The target is a DUF3231 family protein from Sporolactobacillus.

Target sequence: MPNVMEIAGSAIQRLGSFVDTQKLPITIGEAMSCWTYSAYLDGVIVHEQIALNTTKDRELLQLFKDAVQVARSHKKEVNEFMKQEGIVMPEGTQDKPVSDPDAIPNGVKFSDKELINTLQINLVAAMNECALFASESVRTDIGLMFFKFQVDKMLLGQQSKKLAQKKGWFQMPPAYNSPGLD

Starting binder sequence: NKKEEILKFLKSALEFIYKNNIDFIEESAPFIFNPDEVEELKERLKKLKDFYFNIIEEAVEKLF

Co-folded model of the target and the binder:
């Protein structure tokens, strides 16, 4: 079900495209931002596919399905943009085949808590990178693309945190109590 | 009227996105980034919000 923030982010991107009538030449920094994000998404997708092959929790499975869908959508959009601009794309990675979660050796099997915590770290990092790339962009279309990407990653991050709290997988460190303070 | 109502709605949506960005960053980013990096991200998001206010205003003016 579409989130109101997702709809608003998409609307703002489309409105910006409507008023962006003159394309400036792409800067080296902007091209590198696109390349870097595309390469980053390859690593993210591999981790998310490993998670799809690992967890048996139905809610965590759905969260990772949503995460893969968002990452692939971003990769498609940024790669199409790079192709239109003549930017050399990074080498892709191969998709992980669907595999049996019960066949994973214990020493390499991630727990559900480990999977969702790594996902959260990756989403916060992606949100930060997208915000940086948007703020550094001179071209309005590039900035708005990364703005939309940043919103999408934040929304997944909120979903991830909510699920982790529901499942008891996300724990805040206990407050430090100094013996000398009272 | 409709112009003003649509503009008000879009600006409110952008403020809502910004508030959610700040809340999420305050809850999640300190485990990954140092305090200076967290503040830089917050400032960046505020500047992006202001930039997108201008985009919204320009787009609505052209449509109506």

All structures and effects described here are computed predictions, and real binding may differ.

## Variant 1: N20→M

N20→M was evaluated for its effect on binding, and the prediction was unfavorable. In the binder's first helix, N20 had rested against target M5 and M154 and hydrogen-bonded to Q158. Methionine kept M154 and reached L155, but left M5 and could bond to Q158 only through its backbone. The new packing probably did not repay the loss of the polar side chain, and the starting design stayed in place.

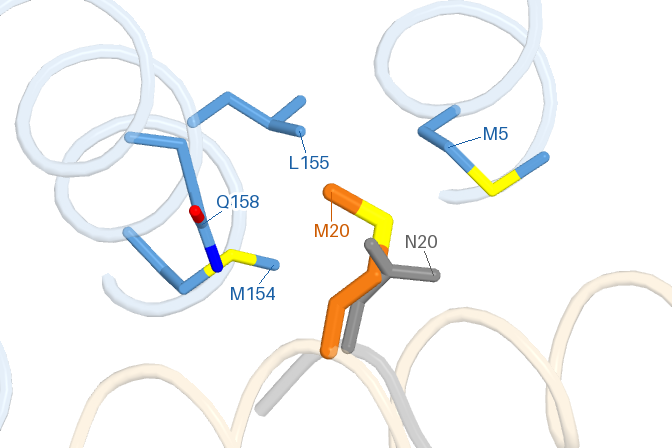
N20→M beside target M5, M154, L155 and Q158, with the old side chain gray, the new one orange and target residues blue. Only one of the repeated predictions is pictured each time, with dashes for its possible hydrogen bonds; some don't hold up in repeat predictions, and the text doesn't count them.

## Variant 2: L14→F, F24→L, A29→G, I56→R

Together, L14→F, F24→L, A29→G and I56→R fell far short of the starting design in predicted binding. No reliable bound structure emerged. Binder L14 and I56 had both leaned on target I12, while F24 covered target V124, M127, M154, G157 and Q158. Shrinking that ring, placing a charge beside I12 or loosening the first helix with glycine could each have hurt, but their effects could not be separated.

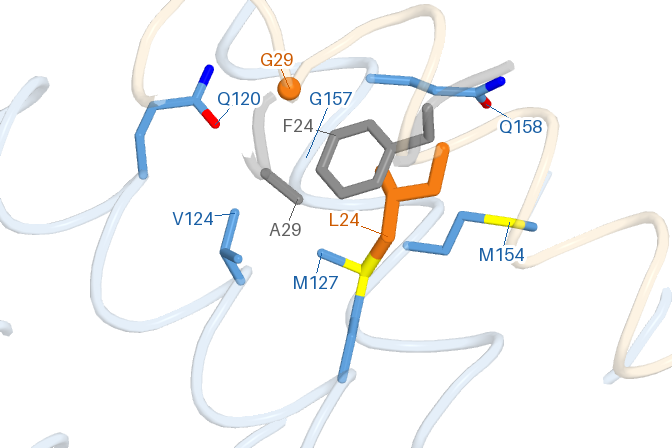
F24→L and A29→G with target V124, M127, M154, G157 and Q158.

## Variant 3: N21→S

There was reason to expect that N21→S made binding neither stronger nor weaker. Serine preserved the first helix's hydrogen bond to target Q150 while giving up asparagine's contact with target M127. This suggested that a small polar group was enough here. With no gain, N21 was retained.

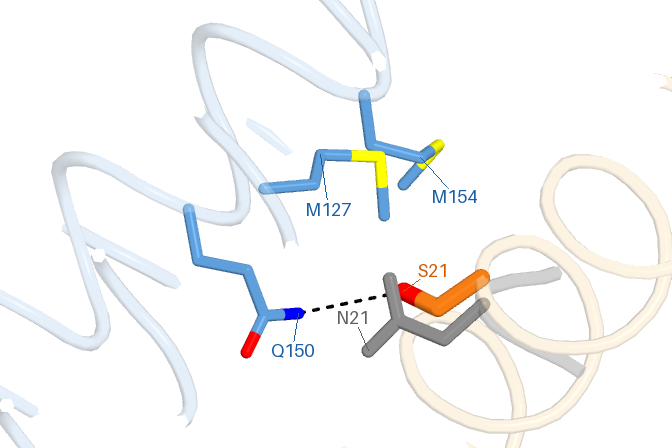
N21→S near target M127, Q150 and M154.

## Variant 4: E27→N

E27→N looked likely to make the binder less potent than the starting design. Late in the first helix, E27 had formed a salt bridge with target K161. Asparagine is shorter and uncharged, so it cannot supply that attraction. The mutant's placement on the target was uncertain, leaving the lost charge a plausible but unconfirmed cause.

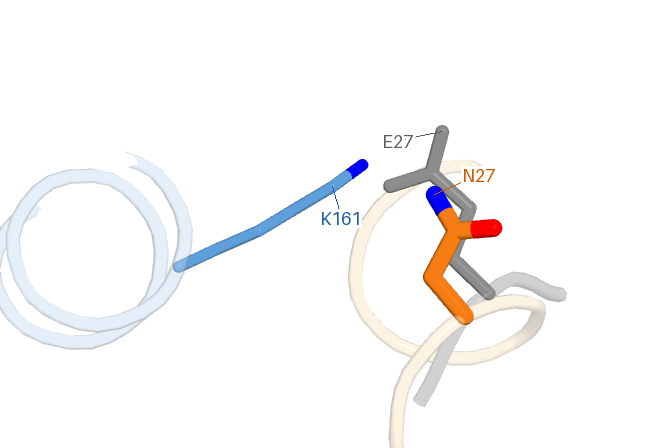
E27→N beside target K161.

## Variant 5: R44→Q, L45→I

The model indicated that R44→Q with L45→I greatly weakened the interface. In the binder's second helix, R44 had lain along target A131, L132 and S135, hydrogen-bonding to the last, while L45 only grazed the target. Glutamine has less reach than arginine, and isoleucine adds a branch close to the helix backbone. Either might have mattered, and no dependable complex was available to distinguish them.

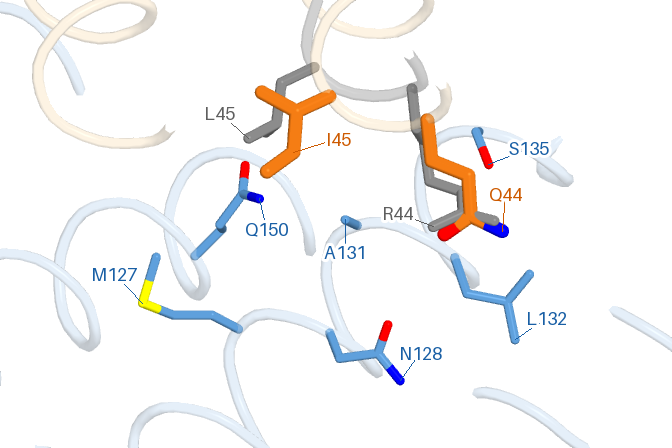
R44→Q and L45→I near target M127, N128, A131, L132, S135 and Q150.

## Variant 6: E27→D, Y52→F

When E27→D and Y52→F were assessed together, the predicted effect on binding was unfavorable. Aspartate kept the salt bridge to target K161. In the second helix, phenylalanine still sat against target L144 and F147, but lacked the hydroxyl that had bonded to the backbone of target G143. That loss seemed the likelier cause, although binder R44 also switched its hydrogen bond from target S135 to N128.

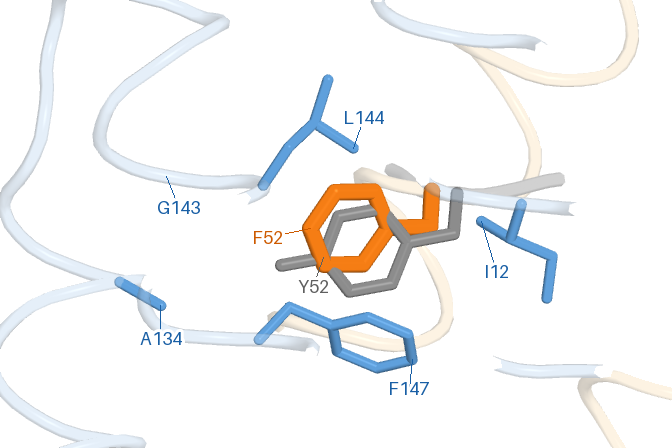
Y52→F with target G143, L144 and F147.

## Variant 7: A13→S, I17→V

Set against the starting design, A13→S with I17→V performed far worse in the binding prediction. In the first helix, A13 had just brushed target A8, and I17 had nestled against target M5 and A8. Both mutations reduced the hydrophobic surface offered to this nonpolar patch, and both favor a helix less. Those explanations remained inferences, since the binder could not be placed reliably.

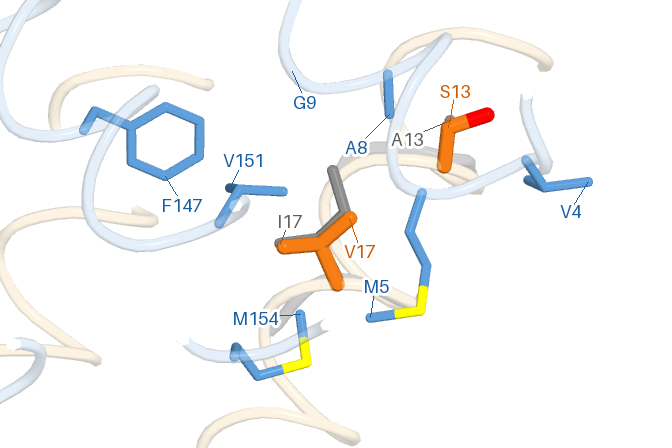
A13→S and I17→V near target V4, M5, A8 and G9.

## Variant 8: L48→I, I55→L

Binding was expected to be weaker with L48→I and I55→L. Along the second helix, L48 had contacted target A131, A134 and S135, and I55 had met target V19. These swaps preserved size and hydrophobicity, yet left the bound arrangement uncertain. Side-chain branching may therefore matter at one or both positions.

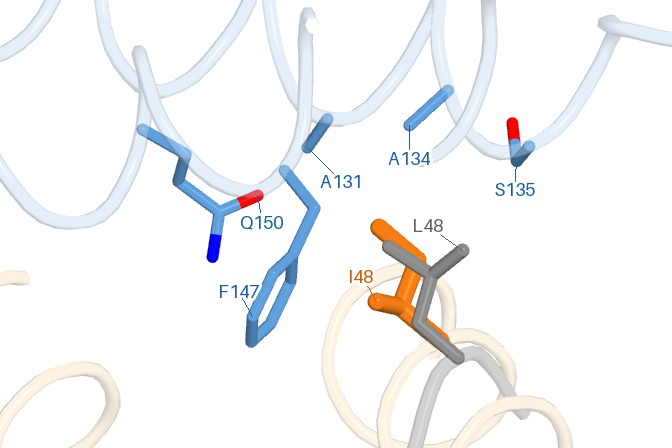
L48→I with target A131, A134, S135 and F147.

## Variant 9: F24→Y, F33→L

F24→Y with F33→L appeared likely to make the binder much more potent, and this became the best design so far. Tyrosine covered the same target patch as phenylalanine: V124, M127, M154, G157 and Q158. In the binder's loop, leucine met target V124 where phenylalanine had met N128.

The second helix also adjusted, with binder L45 reaching target Q150, L48 reaching F147, and Y52 bonding to the backbone of L144. Binder I17 and R44 lost touch with target A8 and A131, respectively. Better overall seating may explain the gain, but neither mutation could be credited alone.

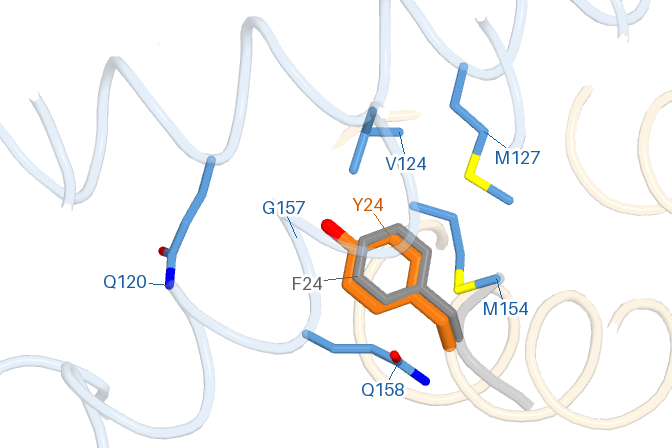
F24→Y against target V124, M127, M154, G157 and Q158.

## Variant 10: L14→P, E58→L

In the model, L14→P with E58→L severely weakened the interface relative to variant 9. Binder L14 had fitted against target I12 and F147, and binder E58 against target V19. Proline interrupts backbone hydrogen bonding in the middle of a helix, making it the stronger suspect. With no trustworthy bound structure, a contribution from E58→L could not be excluded.

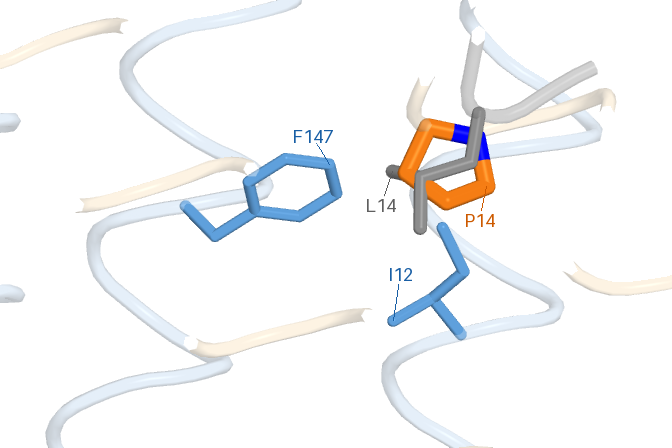
L14→P near target I12 and F147.

## Variant 11: L14→Q, S28→E

The binding prediction for L14→Q with S28→E was strongly unfavorable. Binder S28 had only skimmed target K161, and whether glutamate paired with that lysine was unknown because the complex was poorly defined. Glutamine put a polar group where leucine had met the hydrophobic target residues I12 and F147. Every replacement of L14 had accompanied a large predicted loss, though always alongside other mutations.

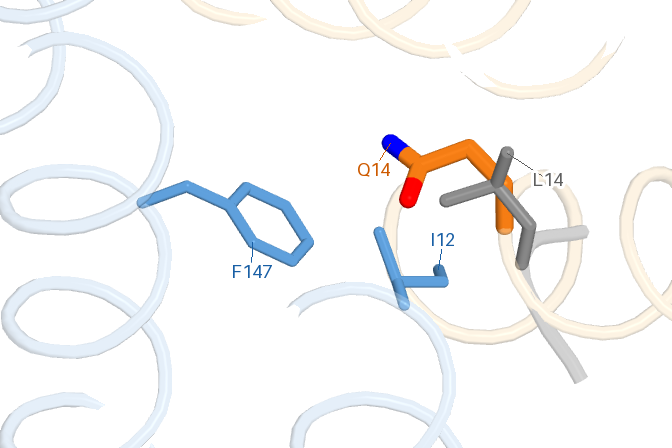
L14→Q near target I12 and F147.

## Variant 12: F51→R

F51→R outperformed the best design so far in predicted binding and was carried forward. In the second helix, F51 had made no consistent contact with the target. Arginine's long, hydrogen-donating side chain reached the backbone of target A134 and S135. These new hydrogen bonds probably accounted for the gain, even though binder Y52 lost its bond to the backbone of target L144.

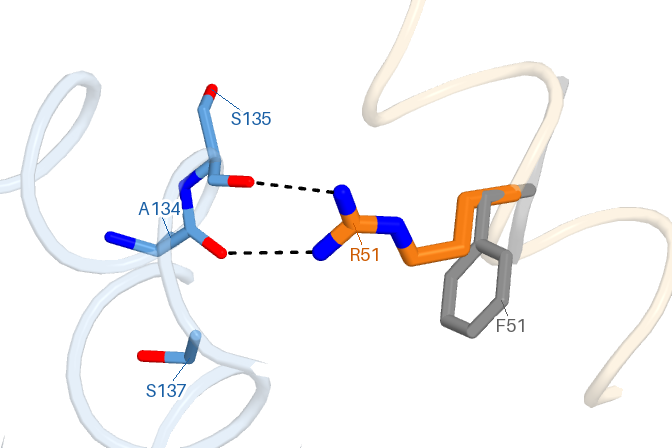
F51→R beside target A134, S135 and S137.

## Variant 13: A29→M

There were grounds to expect weaker binding from A29→M than from variant 12. Alanine had scarcely reached target V124, whereas methionine pressed against V124 and M127. Binder L48 also gained target S135, but binder E27 lost its packing against target K161, and binder L33 and L41 came away from target N128. The extra bulk at the end of the first helix may have displaced more useful contacts.

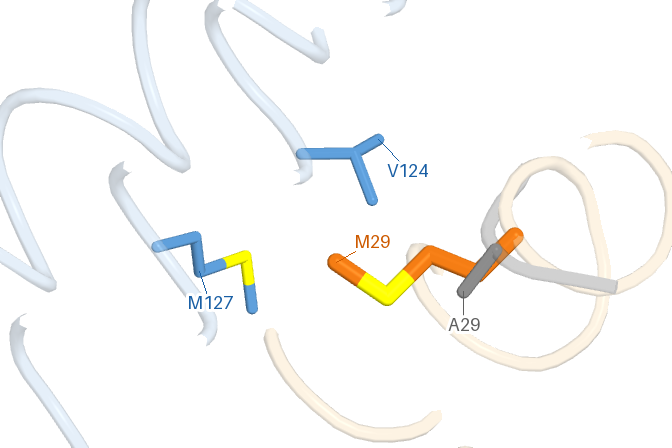
A29→M against target V124 and M127.

## Variant 14: R44→Y, K62→F

R44→Y with K62→F seemed likely to leave the binder far less potent than the best design so far. Tyrosine kept arginine's contacts with target L132 and S135 and added A131. Near the binder's C-terminus, phenylalanine met target F18, where lysine had only grazed V19. Binder N21 and L33 lost contact with target M127 and N128, respectively, but these modest shifts did not clearly explain so large a decline.

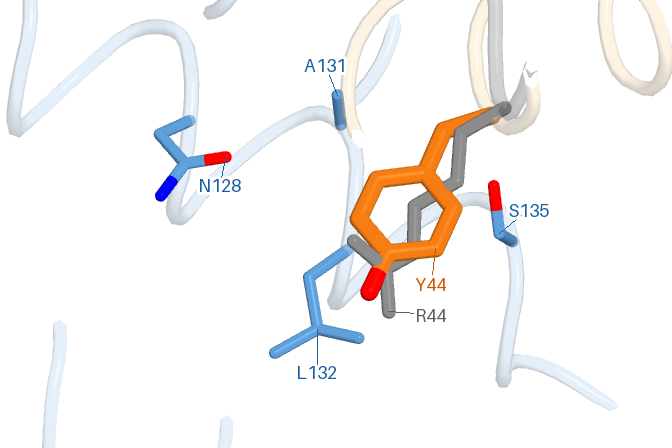
R44→Y with target N128, A131, L132 and S135.

## Variant 15: E27→D

According to the model, E27→D left the interface about as strong as before, so E27 stayed. Aspartate remained against target K161 and formed a salt bridge with it. Given the poorer result with asparagine, charge appeared to matter more than length here. This also pointed to Y52→F as the cost in variant 6, although that comparison involved an earlier design.

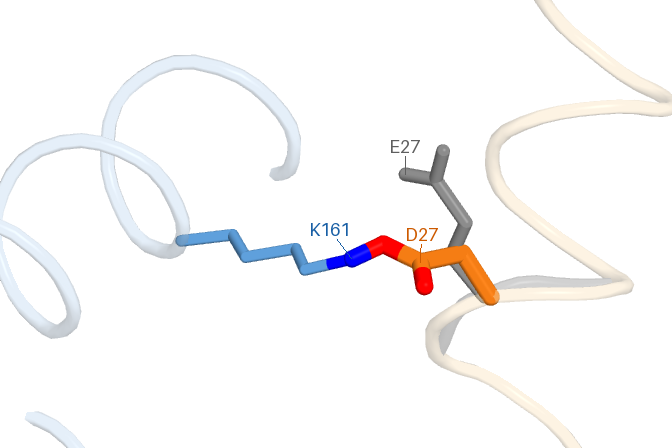
E27→D beside target K161.

## Variant 16: I6→L, F9→W, L45→V, A59→G

I6→L, F9→W, L45→V and A59→G were evaluated together, and the prediction was favorable, making this the best design so far. In the first helix, tryptophan reached target V4 and A8, where phenylalanine had made no lasting contact, and binder F16 also gained V4. Position 6 stayed out of the interface.

In the second helix, V45 and G59 largely gave up their predecessors' contacts with target Q150 and L15, respectively, and in the first, N21 left target M154. The larger ring's hydrophobic packing was a plausible source of the gain, but was never tested alone.

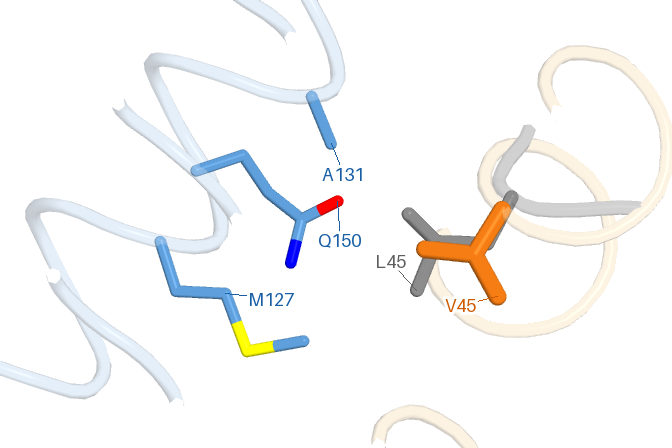
L45→V near target M127, A131 and Q150.

## Variant 17: Y24→I, A29→W, R44→M, K62→V

The combination of Y24→I, A29→W, R44→M and K62→V badly underperformed variant 16 in predicted binding. It removed the ring covering target M127 and M154, added bulk beside target V124, and took away the charge near target S135. Valine also could not reproduce lysine's side-chain hydrogen bond to the backbone of target F18. No credible complex emerged to show which mattered most.

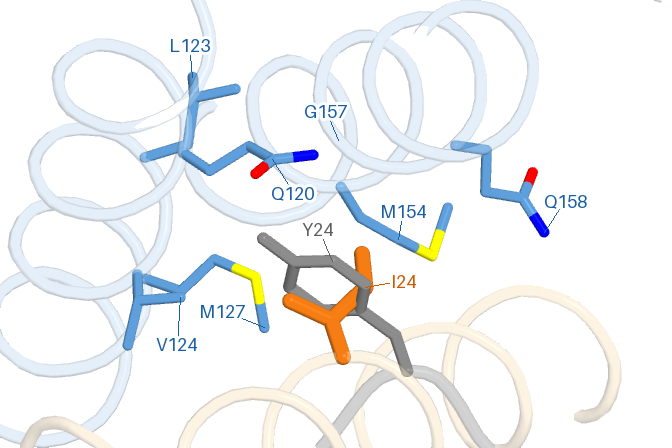
Y24→I with target V124, M127, M154, G157 and Q158.

## Variant 18: L33→E, L63→K

L33→E with L63→K was expected to weaken binding and was not kept. In the loop, glutamate lost leucine's hold on target V124 and N128. At the binder's C-terminus, lysine kept target F18 but lost L15. Binder W9 and F16 also left target V4, and smaller contacts shifted elsewhere. Charged side chains probably suited these largely hydrophobic spots less well, though their individual costs were unresolved.

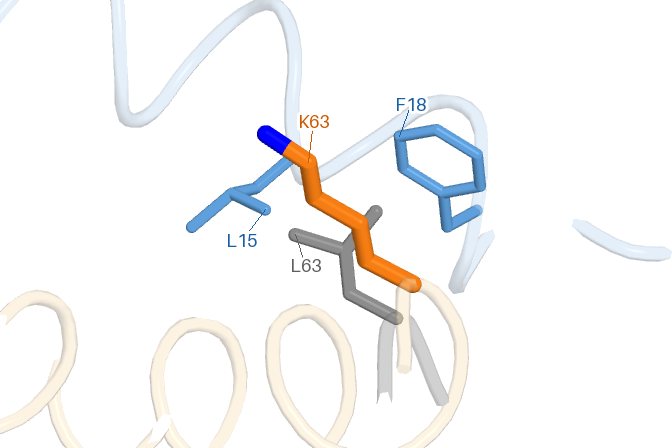
L63→K beside target L15 and F18.

## What the predictions favor

Variant 16 was the best overall, with far stronger predicted binding than the starting design. It carried I6→L, F9→W, F24→Y, F33→L, L45→V, F51→R and A59→G.

Final binder sequence: NKKEELLKWLKSALEFIYKNNIDYIEESAPFILNPDEVEELKERVKKLKDRYFNIIEEGVEKLF

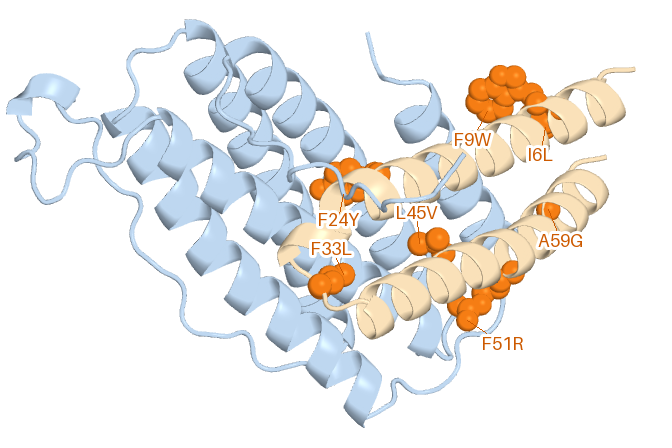
The whole final complex, with the target pale blue, the binder pale orange and side chains that differ from the start as orange spheres.

The predictions favored a broad hydrophobic face spanning both binder helices and the loop. Binder W9, F16 and I17 covered the target's V4, M5 and A8 patch, while binder L14 and I56 met target I12. An aromatic ring at binder position 24 lay over target V124, M127 and M154. Binder L33 met target V124, L48 met A131, A134 and F147, and I55 and L63 met L15. Much of the support for these choices came from combined mutations.

Polar groups were favored where they had specific partners: binder N20 for target Q158, asparagine or serine at 21 for Q150, and either acidic residue at 27 for K161. Binder R51 and the Y52 hydroxyl bonded to the target backbone at A134 and S135, and at G143 and L144, respectively. R44 also looked worth keeping, since every variant replacing it fared much worse, though none changed it alone.

The predictions argued against bulk at position 29, losing the charge at 27 and methionine at 20. More tentatively, they disfavored proline or polar residues at 14, aliphatic residues at 24, and charges at 33 or 63. Added packing at one position was not enough when neighboring contacts were lost.